# Nanobody swaps against GlpE

The target is the thiosulfate sulfurtransferase GlpE from Clostridia.

Target sequence: MFQIETISAKMLDYYVERSDAVIIDLRDPAAYRRGHVRNAVNIPYRELEEYLEKKQDQKYHFPKDKLLIFYCDRGGASMQAARSLARQGCRTRSVIGGFAAYRGRNLVRG

Starting nanobody, numbered sequentially: DVQLQESGGGLVQAGGSLRLSCAASGSISSLESMGWWRQAPGKEREFVARIYSEDIWVLADSVKGRFTISIDSAENTLALQMNRLKPEDTAVYYCFARGSGNYWGQGTQVTVSS

Predicted starting complex, target first:
Amino acid sequence: MFQIETISAKMLDYYVERSDAVIIDLRDPAAYRRGHVRNAVNIPYRELEEYLEKKQDQKYHFPKDKLLIFYCDRGGASMQAARSLARQGCRTRSVIGGFAAYRGRNLVRG
Amino acid sequence: DVQLQESGGGLVQAGGSLRLSCAASGSISSLESMGWWRQAPGKEREFVARIYSEDIWVLADSVKGRFTISIDSAENTLALQMNRLKPEDTAVYYCFARGSGNYWGQGTQVTVSS
Repeated sequence: MFQIETISAKMLDYYVERSDAVIIDLRDPAAYRRGHVRNAVNIPYRELEEYLEKKQDQKYHFPKDKLLIFYCDRGGASMQAARSLARQGCRTRSVIGGFAAYRGRNLVRG
Repeated sequence: DVQLQESGGGLVQAGGSLRLSCAASGSISSLESMGWWRQAPGKEREFVARIYSEDIWVLADSVKGRFTISIDSAENTLALQMNRLKPEDTAVYYCFARGSGNYWGQGTQVTVSS
């Protein structure tokens, strides 16, 4: 069983500007638009889940040379995504407490 | 509102290559992903590729290894490089974008002759 590393929501501000990390927001598009961490890429978990469960005849490409940092609302879906992609060779982190715990300076809308 | 305009379609022999482009304009800062779908005569529209960022994309199995999707964020232009084309790739190719709504281009014809 993989041990998935986690990070606190406070650490998100450190990664926003780093070129060696990608922050991925797993919430639905409406939630993302109402507020998200700046530079986060929105991939709704519903879309990603089908790929992770091998239920679609599609292949996602994720970078192996960057840290993938997943967050959702409260942390559950992000743990599943981080675990699955770590098994595929990616370096992953899950944000403890999800977006609900984020109180940093990089909150944006749109 | 987002406007999508495809270009680059045409007639090509089997084994050849084409590059499709899709220029996005309007309220594009709200877009979350872009992609390509295609529709052959008498068939349902089918997924080809989607891109979320320069680092994250997905391809349909039928085109992986032959097609490459990319985005030029400075020009807000989506591209689909199509190599090793087969007659089965003949279709109208539609640019698609998801944001505050779903947006479709008008399509560009790709015809691959044997």

All structures here are modelled, and each effect rests on a computed assessment of the interface rather than a measurement.

## S30P+S53Y

What does S30P+S53Y, in CDR1 and CDR2, do to the starting design, our first reference?

Prediction: The modelled interaction gets weaker. Position 30 has no lasting target contact either way, while Y53 rests against target V41, which serine only grazed. Binder E32 and D55 lose their packing against target P29 and K66, which may outweigh that gain.

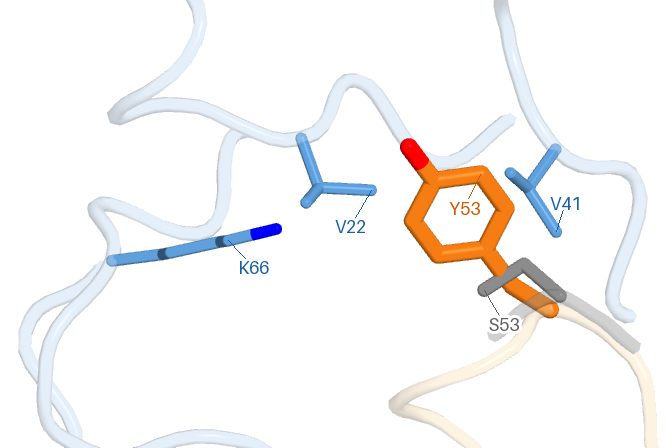
S53Y is shown near target V22, V41 and K66, with the old side chain gray, the new orange and target residues blue. Here and below, any dashes link polar atoms that lie close in one sampled model; the description keeps to bonds found in a majority of the models.

## W57A+L59D

How does W57A+L59D fare in CDR2?

Prediction: It scores far below the reference, with no reliable placement of the binder. Binder W57 and L59 normally form backbone-to-backbone hydrogen bonds with target H61 and K59, and W57 also packs against H61. Removing the large ring or adding a charge might unsettle this strand pairing.

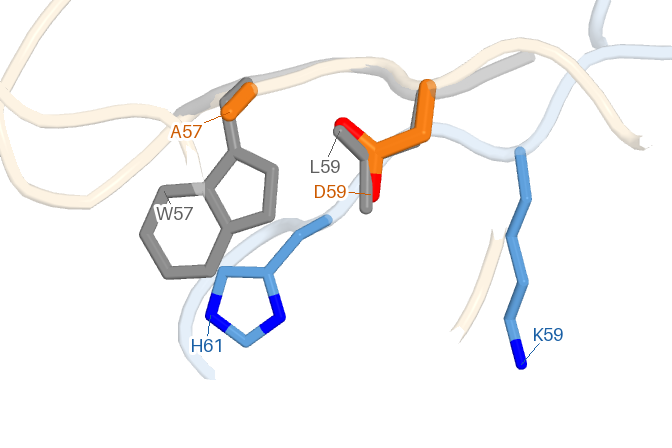
W57A+L59D is overlaid on the reference pose beside target K59 and H61.

## Y52D+V58L

What about Y52D+V58L, also in CDR2?

Prediction: The pair is predicted to be severely damaging. Binder Y52 packs against target I43 and Y60 and hydrogen-bonds to E47 and Y60; the short, charged aspartate hardly reaches the surface. L58 keeps valine's contacts with target Q58, K59 and Y60, so position 52 is the likelier cause.

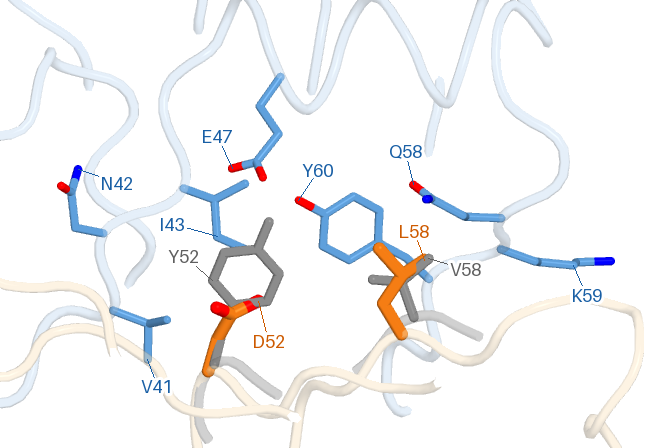
Y52D+V58L is shown with target V41, I43, E47 and Q58 to Y60.

## D55L+W57T

Where does D55L+W57T leave CDR2?

Prediction: The modelled interaction gets much weaker, and the docking becomes uncertain. Binder D55 lies against target P63 and K66, forming a salt bridge with the lysine that leucine cannot make. Threonine offers target H61 far less surface than W57 does. Either loss could contribute.

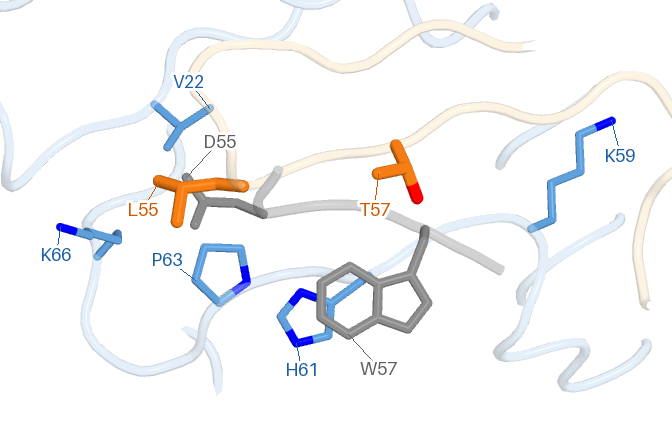
D55L+W57T appears with target V22, K59, H61, P63 and K66.

## Y52I+L59Y

What follows from the CDR2 swaps Y52I+L59Y?

Prediction: This variant falls far below the reference. Binder I52 packs against target V41, I43 and Y60 but lacks tyrosine's hydrogen bonds to E47 and Y60. Y59 preserves the backbone bond to target K59. Hydrophobic contact alone may be insufficient at 52, though neither swap is isolated.

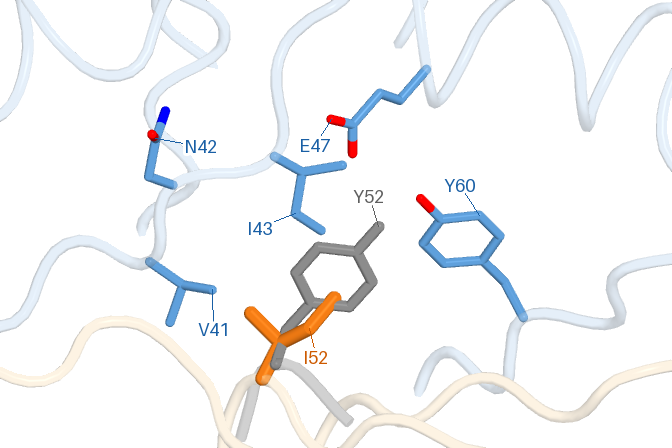
Y52I is drawn among target V41, N42, I43, E47 and Y60.

## R50K+D55Y

How does CDR2 respond to R50K+D55Y?

Prediction: The modelled interaction gets stronger, and this variant becomes the reference. Binder R50 only brushed target E47, whereas K50 forms a salt bridge with it as binder R98 gives up its own. Y55 loses the salt bridge to target K66 but still packs against P63 and K66, whose ring and long aliphatic stem can suit an aromatic neighbor. Either swap could supply the gain.

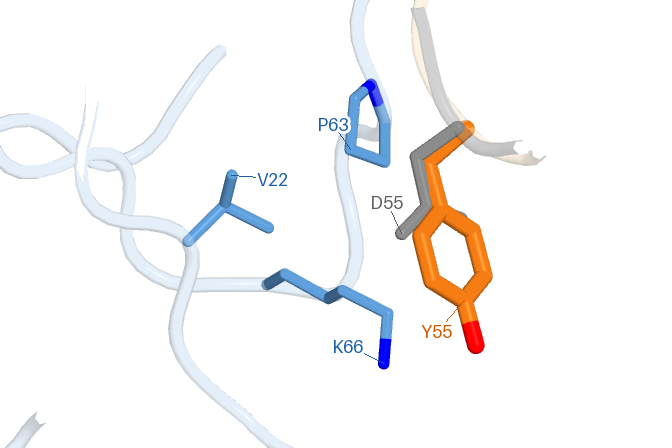
D55Y is shown beside target V22, P63 and K66.

## Y55F+V58S

What happens with Y55F+V58S in CDR2?

Prediction: The pair is predicted to be tolerated, scoring about level with the reference, which stays. Binder F55 covers target P63 and K66 as tyrosine does, suggesting the hydroxyl is dispensable. The smaller S58 keeps contact with target Y60 and lets go of Q58 and K59 at no evident cost.

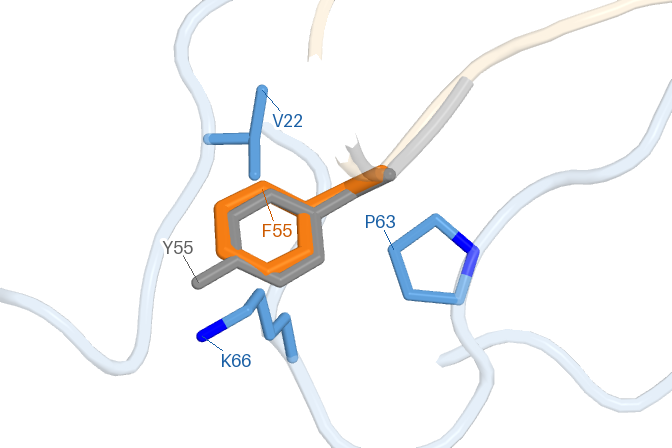
Y55F appears with target V22, P63 and K66.

## E32D+S100R

What does E32D+S100R, in CDR1 and CDR3, bring?

Prediction: It scores above the reference and replaces it. Binder D32 keeps glutamate's salt bridge to target R33 with a shorter side chain, while losing the packing against target Y32. R100, like serine before it, only skims target R33. These contacts do not explain the gain.

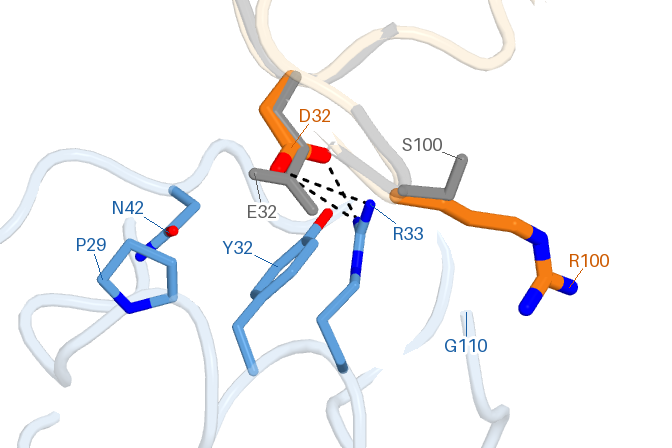
E32D+S100R is shown with target P29, Y32, R33, N42 and G110.

## I56A+W57Q

How do the neighboring CDR2 swaps I56A+W57Q fare?

Prediction: They are predicted to be highly damaging, leaving no trustworthy binding arrangement. Binder I56 normally sits against a hydrophobic patch of target I24, I43 and F62, which alanine is probably too small to fill. Glutamine also removes the W57 ring from target H61, so the causes cannot be separated.

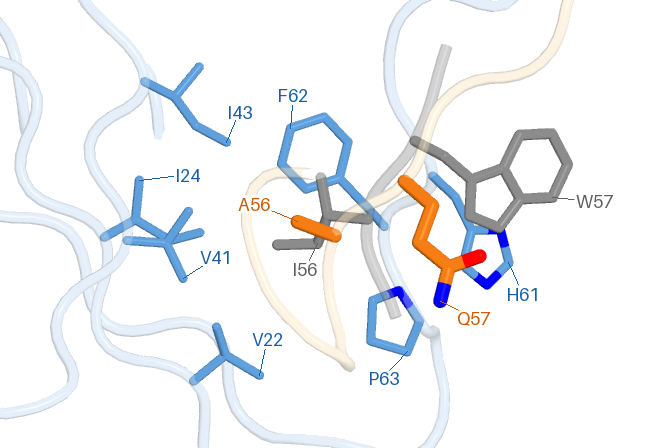
I56A+W57Q is drawn with target residues including I24, I43, H61 and F62.

## D32G+Y52F

What is the effect of D32G+Y52F, across CDR1 and CDR2?

Prediction: The modelled interaction weakens. Binder G32 forfeits the salt bridge to target R33 and merely grazes N42. F52 packs against target V41, I43 and Y60 but, without a hydroxyl, loses the hydrogen bonds to E47 and Y60. Both polar losses plausibly matter.

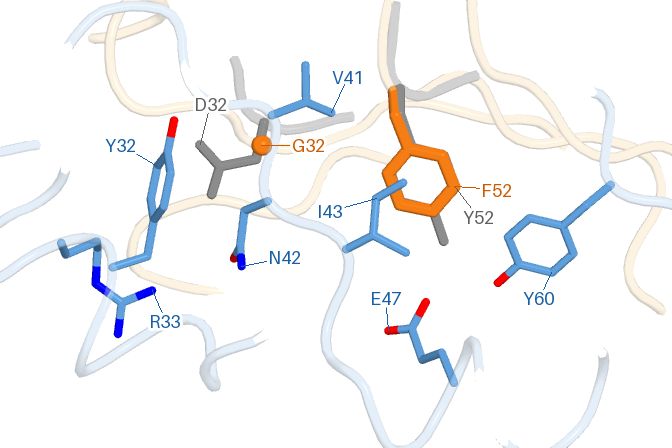
D32G+Y52F appears with target residues including R33, I43, E47 and Y60.

## V58I+R98P

Where does V58I+R98P, in CDR2 and CDR3, land?

Prediction: It scores far below the reference. Binder I58 retains target K59 and Y60, losing Q58. In the reference, binder R98 lies against target P29 and P44 and hydrogen-bonds to the N42 backbone; proline makes no lasting contact. The links from binder D32 and G99 to target R33 also vanish, suggesting that proline distorts CDR3 and its surroundings.

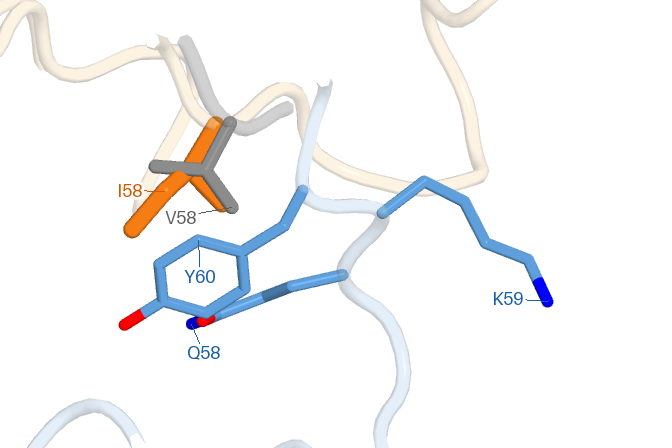
V58I is shown against target Q58, K59 and Y60.

## D32E+Y52L

What comes of D32E+Y52L, in CDR1 and CDR2?

Prediction: This pair is predicted to be damaging. Binder E32 maintains the salt bridge to target R33. L52 packs against target V41 and I43 but loses Y60 and tyrosine's hydrogen bonds. That points toward position 52, although reversing the earlier E32D swap could also contribute.

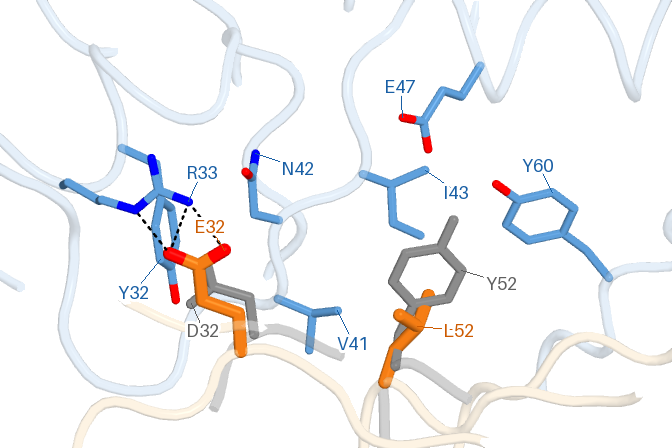
D32E+Y52L is drawn with target residues including R33, V41, I43 and Y60.

## I56D+R98N

How does I56D+R98N, in CDR2 and CDR3, compare?

Prediction: The modelled interaction gets far weaker, and the binder's position is unresolved. Aspartate would put a charge against target I24, I43 and F62, where shedding its water is costly. Asparagine probably lacks the reach of binder R98 across target P29, P44 and N42.

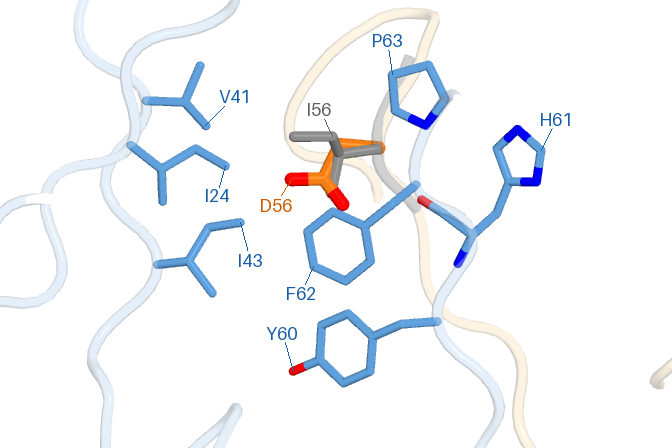
I56D is overlaid on the reference pose near target I24, I43 and F62.

## R98M+G99A

What does R98M+G99A do in CDR3?

Prediction: It is predicted to be strongly damaging. Binder M98 gives up arginine's contacts with target P29, P44 and N42 and only brushes R33. A99 keeps glycine's backbone hydrogen bond to target R33. Methionine is long but lacks arginine's hydrogen-bonding tip, a plausible cause, though alanine might also strain the loop.

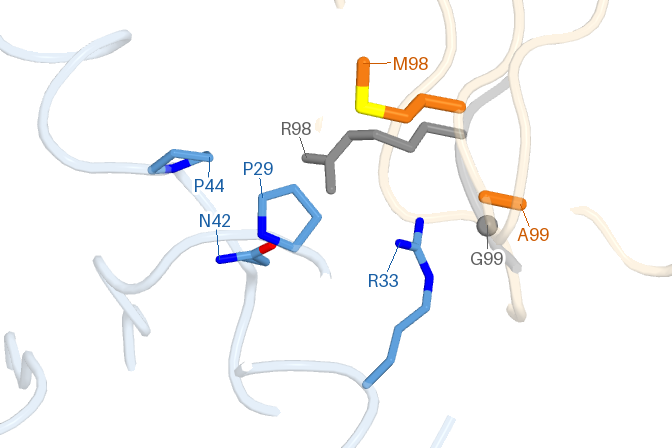
R98M+G99A is shown with target P29, R33, N42 and P44.

## Y55F+V58S, with D32 and R100 present

How does Y55F+V58S in CDR2 behave on the current reference?

Prediction: The modelled interaction is essentially unchanged, and the reference stays. Binder F55 again matches tyrosine's packing against target P63 and K66, and S58 keeps only Y60 of valine's target partners. Neither the hydroxyl at 55 nor valine's bulk at 58 appears necessary.

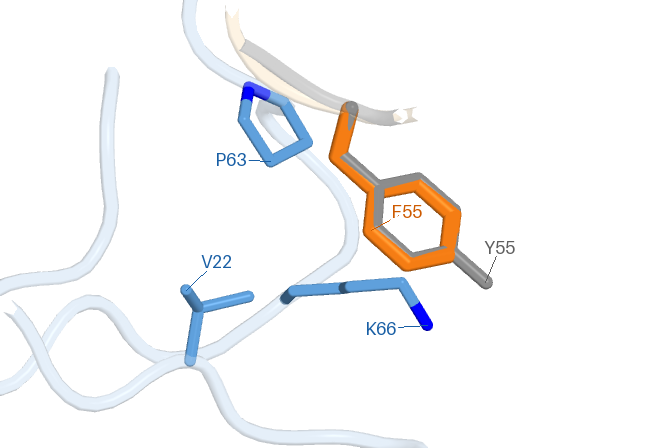
Y55F is drawn beside target V22, P63 and K66.

## I56A+R98L

What about I56A+R98L, spanning CDR2 and CDR3?

Prediction: The variant scores far below the reference and finds no dependable fit. Alanine would leave target I24, I43 and F62 poorly covered, while leucine cannot reproduce the side-chain hydrogen bond from binder R98 to the target N42 backbone. Neither swap can be blamed alone.

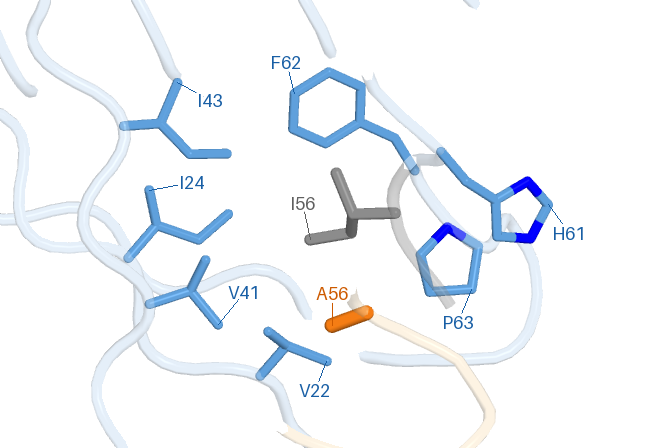
I56A appears with target residues including I24, I43 and F62.

## D32Y+G99E

How does D32Y+G99E, in CDR1 and CDR3, turn out?

Prediction: The modelled interaction gets weaker. Tyrosine at binder position 32 loses the salt bridge to target R33 and scarcely meets N42. Binder E99 retains the backbone hydrogen bond to target R33. As with D32G, losing the acid opposite this arginine is a plausible cost.

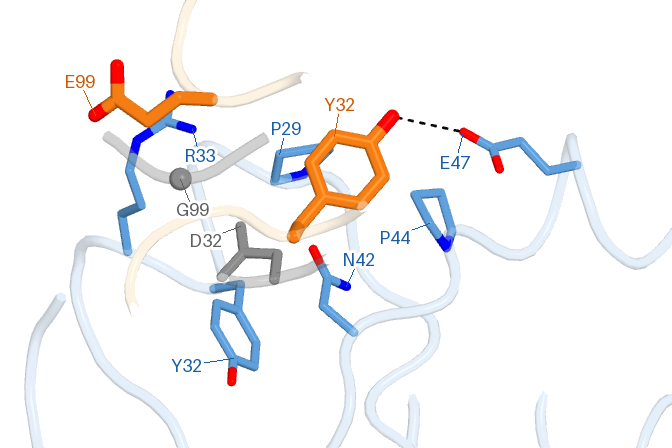
D32Y+G99E is shown with target residues including Y32, R33 and N42.

## I56H+V58F

What results from I56H+V58F in CDR2?

Prediction: The pair is predicted to be very damaging, and no convincing complex emerges. Histidine brings a polar ring to target I24, I43 and F62, where isoleucine sat. Phenylalanine may crowd the target Q58 to Y60 strand that valine lay against.

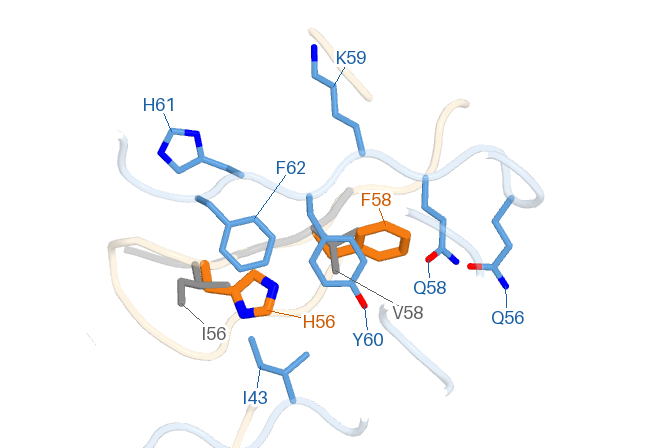
I56H+V58F is overlaid on the reference pose near target I43 and Q58 to F62.

## S29L+V58A

What does S29L+V58A, in CDR1 and CDR2, do?

Prediction: It is predicted to be advantageous and becomes the reference. Binder position 29 has no lasting target contact before or after. A58 keeps only target Y60, releasing Q58 and K59, while binder K50 gains hydrogen bonds to target Q58 and Y60 and packs against Y60. Binder G99 loses its bond to target R33. Alanine may make room for the lysine, but V58S brought no such gain, and L29 could contribute indirectly.

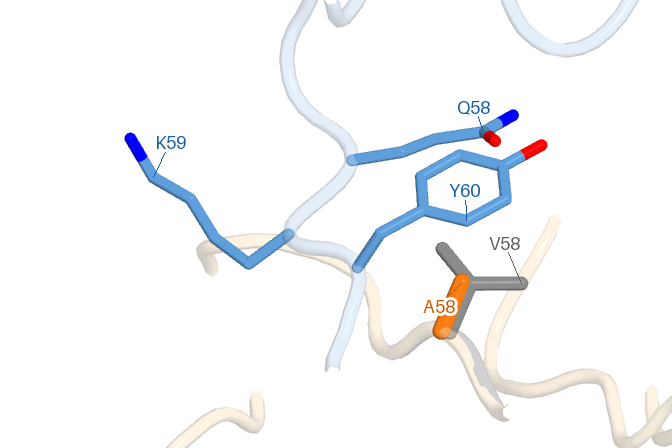
V58A is shown against target Q58, K59 and Y60.

## The resulting design

The best design carries S29L+E32D+R50K+D55Y+V58A+S100R. It scores far above the start, and its interface is predicted with confidence.

Final sequence: DVQLQESGGGLVQAGGSLRLSCAASGSILSLDSMGWWRQAPGKEREFVAKIYSEYIWALADSVKGRFTISIDSAENTLALQMNRLKPEDTAVYYCFARGRGNYWGQGTQVTVSS

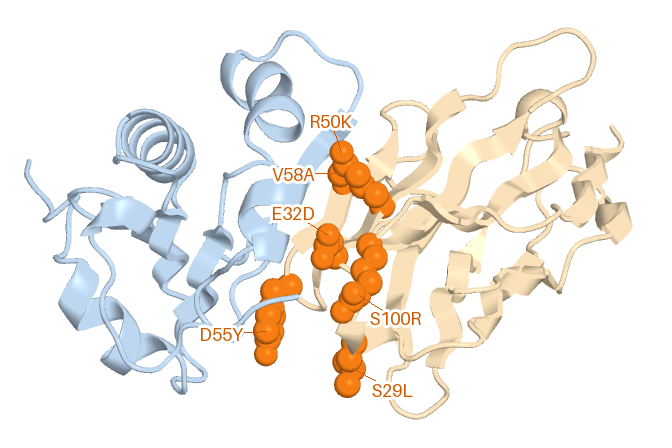
The whole final complex shows the target in pale blue, the binder in pale orange and side chains changed from the start as orange spheres.

## What does this target want from a binder?

The predictions favor a CDR2 that pairs with the target's strand, with binder W57 and L59 bonded backbone to backbone with target H61 and K59. Framework D61 extends that pairing to target D57 and forms a salt bridge with K59. Alongside, they favor hydrophobic I56 against target I24, I43 and F62, and Y52, whose ring packs against target I43 and Y60 while it hydrogen-bonds to E47 and Y60.

Around this core, the favored side chains are lysine at 50 for target E47, an aromatic at 55 for target P63 and K66, an acid at 32 for target R33, and arginine at 98 for target P29, P44 and N42. Position 58 accepts small residues. L29 and R100 have no clear contact role.

The predictions disfavor small or polar residues at 56 and 57, and replacing Y52 or R98. Variants with more bulk at 58 or no acid at 32 also score lower. Because every variant pairs two swaps, each single-position preference remains an inference.